The target is an SDR family NAD(P)-dependent oxidoreductase from Actinomycetospora, possibly a single domain of it.

Target sequence: MGELDGRVFLVVGGAGGTGRAIVDALVADGAGVEIVDEDDVAAREAARRHGGPLGRVSARPLEPDACADVVRRVVTTVVADRGLLDGVVTVDRDESETVAVLRAARAPLRASRRAAVVLVGDASDQASALARWLADDGVRVNSVGEGQDPADTAHAVRFLLSDAADRVTGARWPAADRTAAVPRHSGRVPG

Starting nanobody, numbered sequentially along the chain: QVQLQESGGGLVQAGGSLRLSCAVSGSDVTDLEIGWYRQAPGKQREFVASIDDDPTTFYRDSVKGRFTISRDNAKNTVYLQMNSLKPEDTAVYYCNADGLDDFTIEEINDYWGQGTQVTVSS

Computed backbone of the complex, before any changes:
Amino acid sequence: MGELDGRVFLVVGGAGGTGRAIVDALVADGAGVEIVDEDDVAAREAARRHGGPLGRVSARPLEPDACADVVRRVVTTVVADRGLLDGVVTVDRDESETVAVLRAARAPLRASRRAAVVLVGDASDQASALARWLADDGVRVNSVGEGQDPADTAHAVRFLLSDAADRVTGARWPAADRTAAVPRHSGRVPG
Amino acid sequence: QVQLQESGGGLVQAGGSLRLSCAVSGSDVTDLEIGWYRQAPGKQREFVASIDDDPTTFYRDSVKGRFTISRDNAKNTVYLQMNSLKPEDTAVYYCNADGLDDFTIEEINDYWGQGTQVTVSS
Repeated sequence: MGELDGRVFLVVGGAGGTGRAIVDALVADGAGVEIVDEDDVAAREAARRHGGPLGRVSARPLEPDACADVVRRVVTTVVADRGLLDGVVTVDRDESETVAVLRAARAPLRASRRAAVVLVGDASDQASALARWLADDGVRVNSVGEGQDPADTAHAVRFLLSDAADRVTGARWPAADRTAAVPRHSGRVPG
Repeated sequence: QVQLQESGGGLVQAGGSLRLSCAVSGSDVTDLEIGWYRQAPGKQREFVASIDDDPTTFYRDSVKGRFTISRDNAKNTVYLQMNSLKPEDTAVYYCNADGLDDFTIEEINDYWGQGTQVTVSS
């Protein structure tokens, strides 16, 4: 059985690039995924790739340049149709979009026994503030820097969404170190 | 700005009922998501129920079927009707509001009331 079997995730920005790798990794672990993305063609292709209308992936379009209020309404529709949600991933979303997504998803997330949120991209301080906002809801919020191999990012996201990370919240996982192949003097443990 | 005042707590025997009120000022209640949370001694505060602007309601599993959240827009007030109360429901109950139009992290803060004590005796 996959580690995420029976769970349902919303992936905003899940249609291509790093988002696609995340969706593929979650589905490989048994999750259902709802994609919200401006690239409707790529999002529907992802749904078709994972079994079409009877598969684990569904897609909803988001109009280009949609404001945060429009994002909130689209996610509200996803929540209404699914009835449950065990996590949210945002990929390269700005602050207002991220808040709008989480406001729309808050109710099902706080009703879930194992809800988790992962923010992918440059917004390094968002996870800490959002984790504090959602702490009384039992919802974990972490971030992963985006910087290199989408597969590595997808593995980090999968881990942070899983029960293995049940004590991890407010954390910022670093972007991949571009100098990791260069030997370093003094192997200090990162703090 | 947004202010929340809880009332209606008290002492009740198991199996009894209470209705909590959350009076909202500084904003129209229909612009907010309002939630009830509770904190028992020595425990973390936990979600109980919520009502959004739509309105859609959500409940923690342990209170489903016993508690009902509702809103009176004319009185700018949210209610939590608590039936079939159990000793495990003993806690300070807090009203919480989330402003639906704030989309910045620095301005994202829940508003909290002062709390009202509910005590359910065996």

All structures and binding effects described here are computed, and none has been measured.

What happens when the nanobody takes F58I, D98K and G99W together?

Prediction: A large loss, and the starting design remains the baseline. Originally, F58 in CDR2 rests on target A107 and P108, while in CDR3, D98 forms salt bridges with target R103 and R106 and the G99 backbone hydrogen-bonds to R103. The variant cannot be placed reliably, so its contacts are unknown. A lysine facing arginines and a bulky ring replacing glycine are both plausible liabilities.

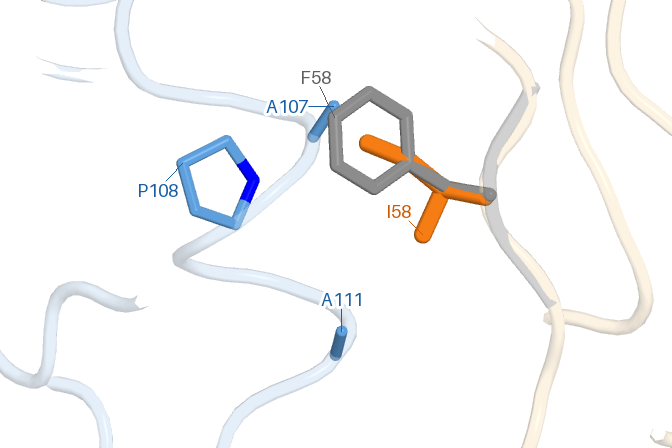
F58I near target A107, P108 and A111, with the variant laid onto the earlier pose (old side chain gray, new orange, target residues blue). Only one of the repeated predictions is pictured each time, with dashes for its possible hydrogen bonds; the description keeps to bonds found in a majority of the models.

How about D98N, D102E and T104N, all in CDR3?

Prediction: Essentially no change, so the baseline stays. N98 trades the salt bridges for a hydrogen bond to target R103, E102 keeps its backbone bond to that arginine, and position 104 still only grazes the target. A negative charge at 98 may therefore be dispensable.

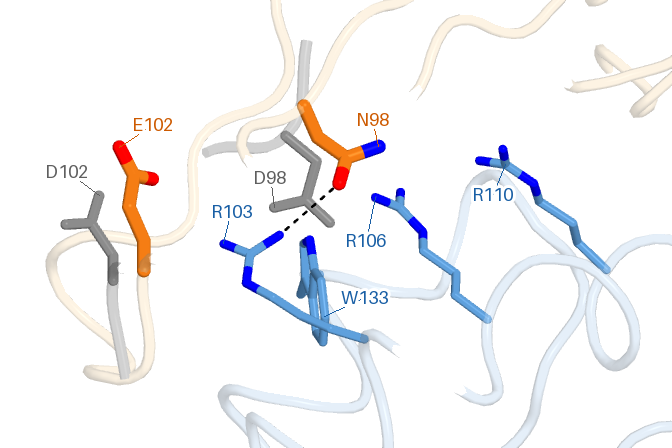
D98N and D102E with target R103, R106, R110 and W133.

What do F58L, D98S and F103L do?

Prediction: The variant is predicted to bind worse and is set aside. L58 still meets target A107 and P108, but S98 offers only a hydrogen bond to target R106. In CDR3, F103 lies against target S96 and A100, whereas L103 makes just glancing contact here. Thinner contacts at 98 and 103 could explain the loss.

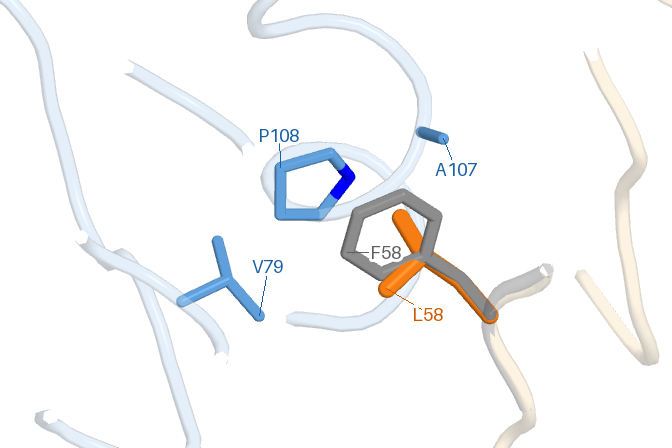
F58L by target V79, A107 and P108, with the old binder laid onto the new pose.

And if CDR3 receives D98Y, D101Y and I105L?

Prediction: Predicted affinity is higher, and this variant becomes the baseline. Y98 gives up the salt bridges to lie against target R106 and W133, good partners for an aromatic ring. Y101 reaches target D69, where D101 has no stable contact. L105 keeps the isoleucine's contacts with target E95, Q126 and A129 and adds V99 and L130. Broader packing probably contributes, though no one replacement can take the credit.

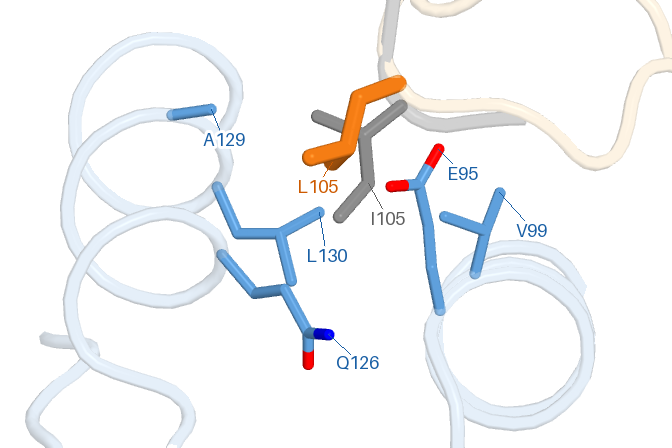
I105L among target E95, V99, Q126, A129 and L130.

What comes of adding F58Y, F103L and I108L?

Prediction: This combination is expected to help, and it is carried forward. In the outgoing baseline, I108 of CDR3 leans only on target W133; L108 also reaches A129 and L130, suggesting a better fit to this hydrophobic patch. Y58 stays on target A107 and P108 but leaves V79, and position 103 swaps target A68 for S96 while keeping A100. F103L also appeared in an earlier loss, so its own effect is unclear.

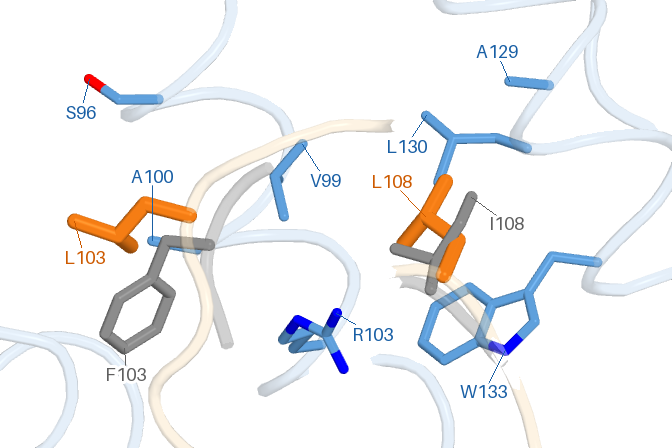
F103L and I108L with target S96, V99, A100, R103, A129, L130 and W133.

How does the design respond to E33D, Y98L and L108T?

Prediction: Predicted affinity is much lower, and the baseline stands. D33 in CDR1 gains a salt bridge with target R110, and L98 still contacts target R106 and W133 while adding R103. However, the smaller, more polar T108 loses target A129 and L130, and binder L105 loses its backbone bond to target E95. A looser hold on the hydrophobic patch is a likely contributor.

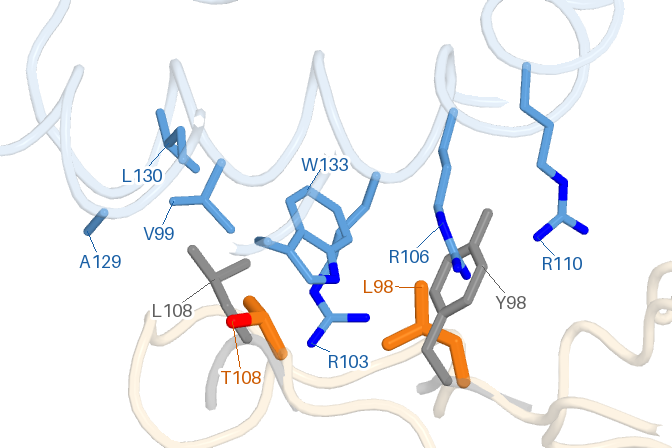
Y98L and L108T with target V99, R103, R106, R110, A129, L130 and W133.

What is the effect of L100D, L105M and N109K in CDR3?

Prediction: They are expected to hurt and are not kept. L100 rests against target R72, whereas D100 sits near target D69, where like charges may repel. M105 retains the leucine's contacts and adds target V99 and L130, and position 109 merely brushes target W133 either way. The charge pairing is the clearest suspect.

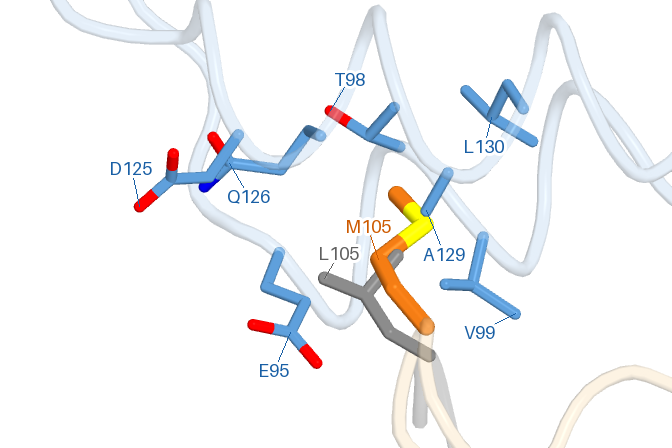
L105M beside target E95, T98, V99, D125, Q126, A129 and L130.

Where do Y98H, L103M and L108W leave the design?

Prediction: At a large predicted loss, with the baseline unchanged. H98 hydrogen-bonds to target R103 but leaves W133, and M103 adds target A68. W108 spreads onto target V99, L102, R103 and L134 while losing A129. Meanwhile, binder D102 and E107 lose their backbone bonds to target R103, hinting that the extra bulk displaces the loop.

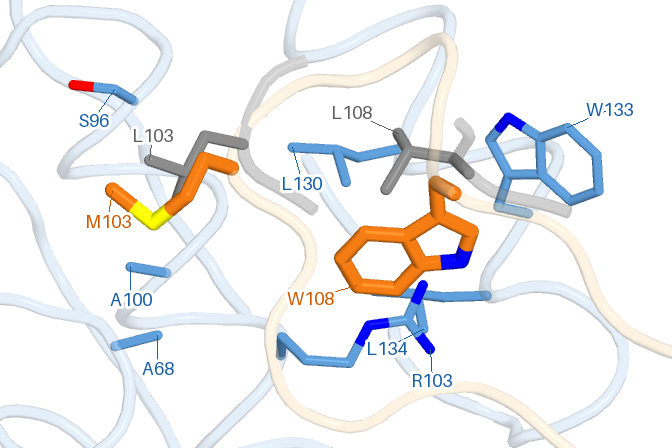
L108W and L103M with target A68, S96, A100, R103, L130, W133 and L134.

What about the pair T56N and D102G?

Prediction: A predicted gain, making this the new baseline. In CDR2, N56 touches target T76 more lightly than the threonine does. G102 preserves the backbone bond to target R103, while binder Y98 gains contact with that arginine and binder N96 hydrogen-bonds to target R110. Glycine's flexibility may let the loop settle, but the two replacements are not tested separately.

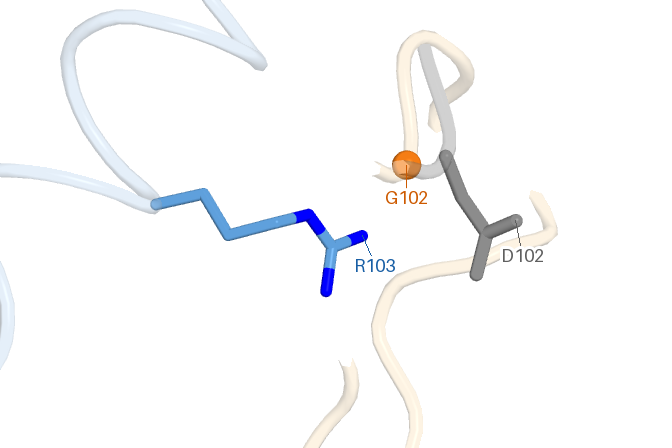
D102G next to target R103.

How do T104S and N109I fare?

Prediction: Predicted affinity holds about level, and neither is adopted. Before and after, position 104 skims target E95, V99 and R103, and position 109 skims W133. Both seem too peripheral for these changes to matter.

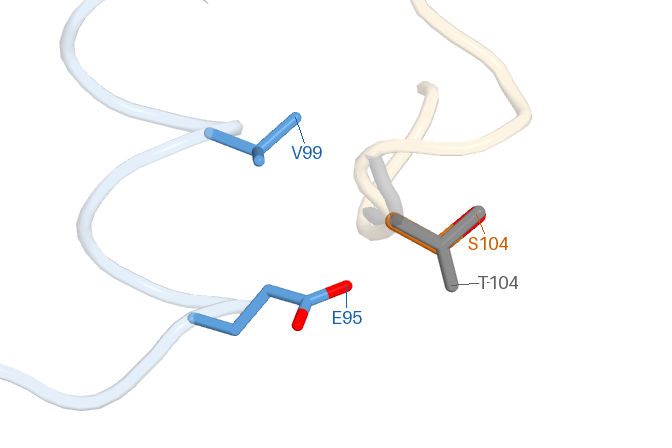
T104S near target E95 and V99.

What follows from L105A, L108M and D110E?

Prediction: The variant is predicted to bind far worse and is dropped. In the baseline, the two leucines cover the target surface around Q126, A129, L130 and W133, and D110 in CDR3 forms a salt bridge with target R106 and a hydrogen bond with W133. No dependable model of the new complex emerges. Disturbing these neighbouring anchors together, including cutting 105 back to a methyl group, may be too much.

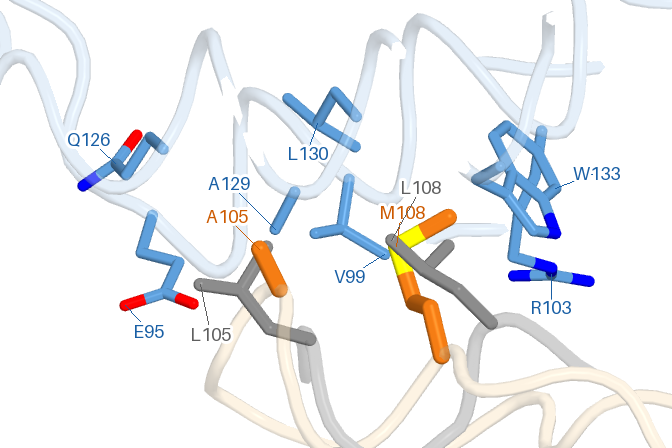
L105A and L108M with target E95, V99, R103, Q126, A129, L130 and W133.

What happens with Y58T, G102S and L108A?

Prediction: They are expected to hurt badly, so the baseline remains. T58 holds target A107 but loses P108, and A108 holds target W133 but loses A129 and L130. S102 keeps the backbone bond to target R103. The shorter side chains probably leave both nonpolar patches underfilled.

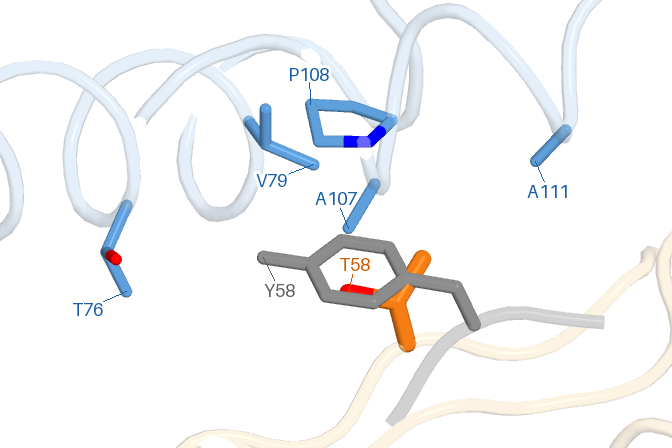
Y58T near target T76, V79, A107, P108 and A111.

How does the combination G99N, G102S and L108F compare?

Prediction: Predicted affinity is lower, and the variant is not retained. N99 and S102 maintain the glycines' backbone bonds to target R103, with S102 also pressing against it. F108 picks up target V99 and R103 but, like tryptophan, loses A129. The ring may fit less well than leucine, or the loop may need its glycines.

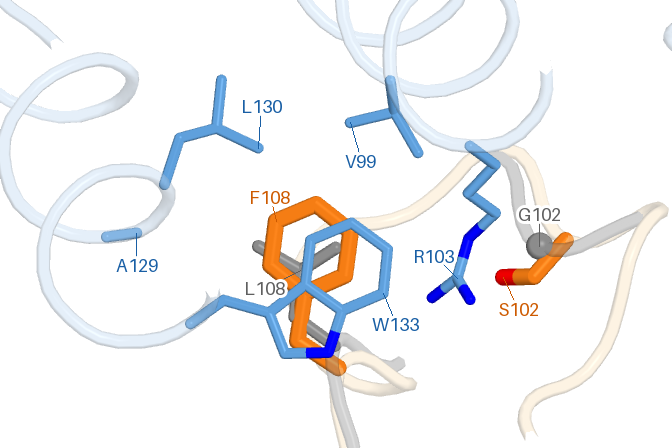
L108F and G102S with target V99, R103, A129, L130 and W133.

What do D54E, Y101E and T104S bring?

Prediction: Neither a clear gain nor a clear loss, so the baseline is kept. Position 54 in CDR2 has no lasting target contact, and 104 stays marginal. E101 keeps the tyrosine's contact with target A68, loses D69 and adds a backbone bond to target R103. The ring at 101 appears replaceable.

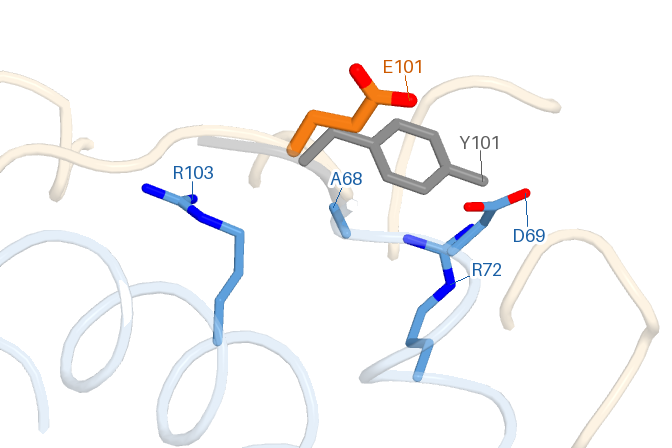
Y101E with target A68, D69, R72 and R103.

What if the replacements are Y58D, L103N and L105V?

Prediction: A steep predicted loss leaves the baseline in place. D58 exchanges packing on target A107 and P108 for a salt bridge with R110, while framework Y37 loses its hold on that arginine and framework F47 leaves target A111. N103 keeps target S96 but loses A68; V105 keeps the leucine's contacts and adds target L130. The new charge pair seems a poor substitute for the lost packing.

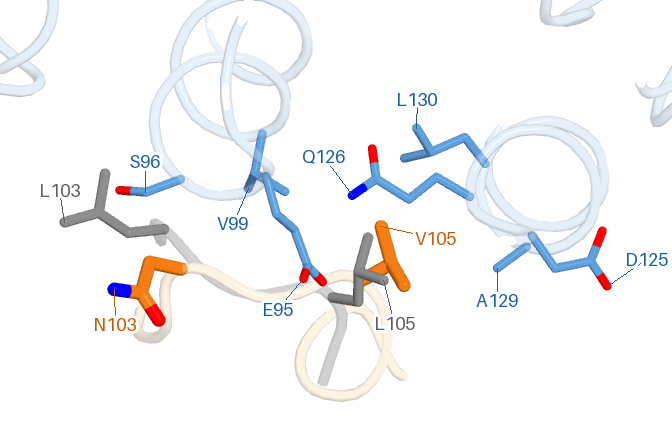
L105V and L103N with target E95, S96, V99, D125, Q126, A129 and L130.

How do Y59M, L100Q and L105H play out?

Prediction: This variant is predicted to bind worse and is not carried forward. Position 59 in CDR2 hardly meets target A111 either way. Q100 hydrogen-bonds to target R72 instead of packing against it, and H105 adds a hydrogen bond to target E95 but loses Q126. Polar bonds, which compete with water, may not repay the loss of two leucines.

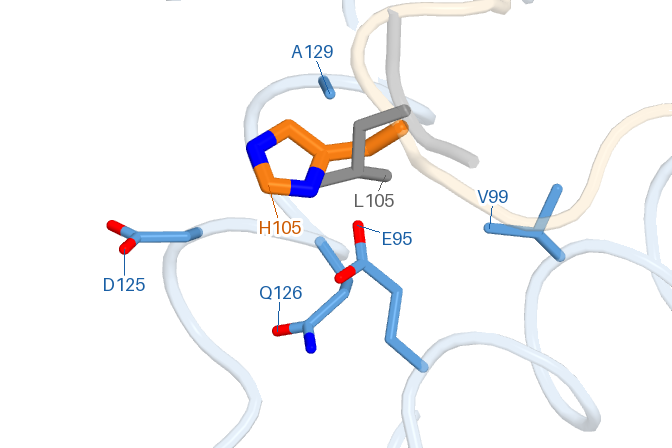
L105H among target E95, V99, D125, Q126 and A129.

What results from N56G and G102L?

Prediction: Predicted affinity is far lower, and the baseline holds. G56 gives up a faint contact with target T76, and L102 keeps the backbone bond to target R103. Elsewhere, binder D52 loses its salt bridge with target R72 and binder Y101 leaves target A68. Leucine may strain a turn that suits glycine, but the contacts do not explain a loss this large.

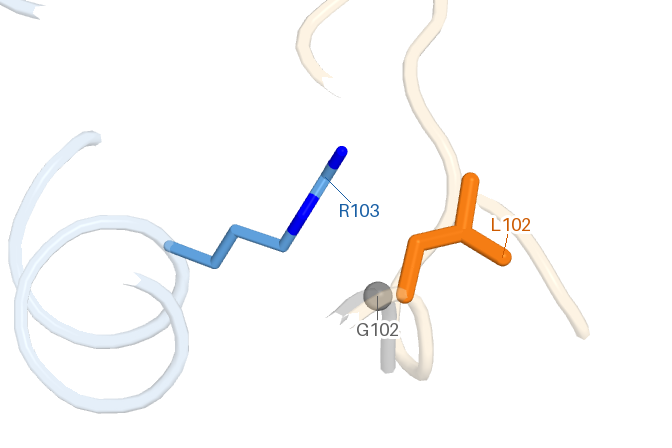
G102L next to target R103.

The best design overall carries T56N, F58Y, D98Y, D101Y, D102G, F103L, I105L and I108L. It is predicted to bind far better than the starting nanobody, and its interface is modelled with confidence.

Final sequence: QVQLQESGGGLVQAGGSLRLSCAVSGSDVTDLEIGWYRQAPGKQREFVASIDDDPNTYYRDSVKGRFTISRDNAKNTVYLQMNSLKPEDTAVYYCNAYGLYGLTLEELNDYWGQGTQVTVSS

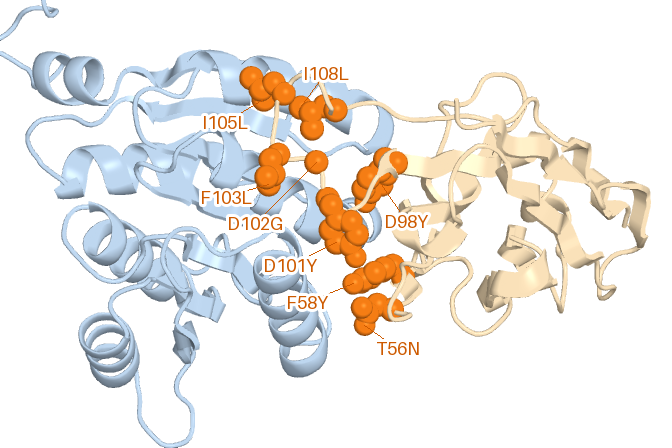
The whole final complex, with the target pale blue, the binder pale orange and the side chains that differ from the start as orange spheres.

Because replacements always come in groups, the lessons for single positions are inferences. The predictions favor leucines at binder 105 and 108, covering target Q126, A129, L130 and W133; every variant that replaces either leucine, with something smaller, larger or more polar, fares worse. They favor tyrosine at binder 98 against target R103, R106 and W133, an aromatic ring at 58 over target A107 and P108, and nonpolar side chains at 100 and 103, facing target R72 and A68/S96 respectively.

Around this core, the favored design holds target R103 through the backbone of binder G99, G102 and E107, with glycine the preferred residue at 99 and 102. Binder D110 pairs with target R106, binder E33 and D52 pair with target R72, and binder Y37, F47, S50 and N96 surround target R110. Binder positions 54, 101, 104 and 109 look more tolerant. The predictions argue against an acid at binder 100 near target D69, a lysine at 98, bulk at the loop's glycines, and giving up well-fitted packing for an extra salt bridge or hydrogen bond.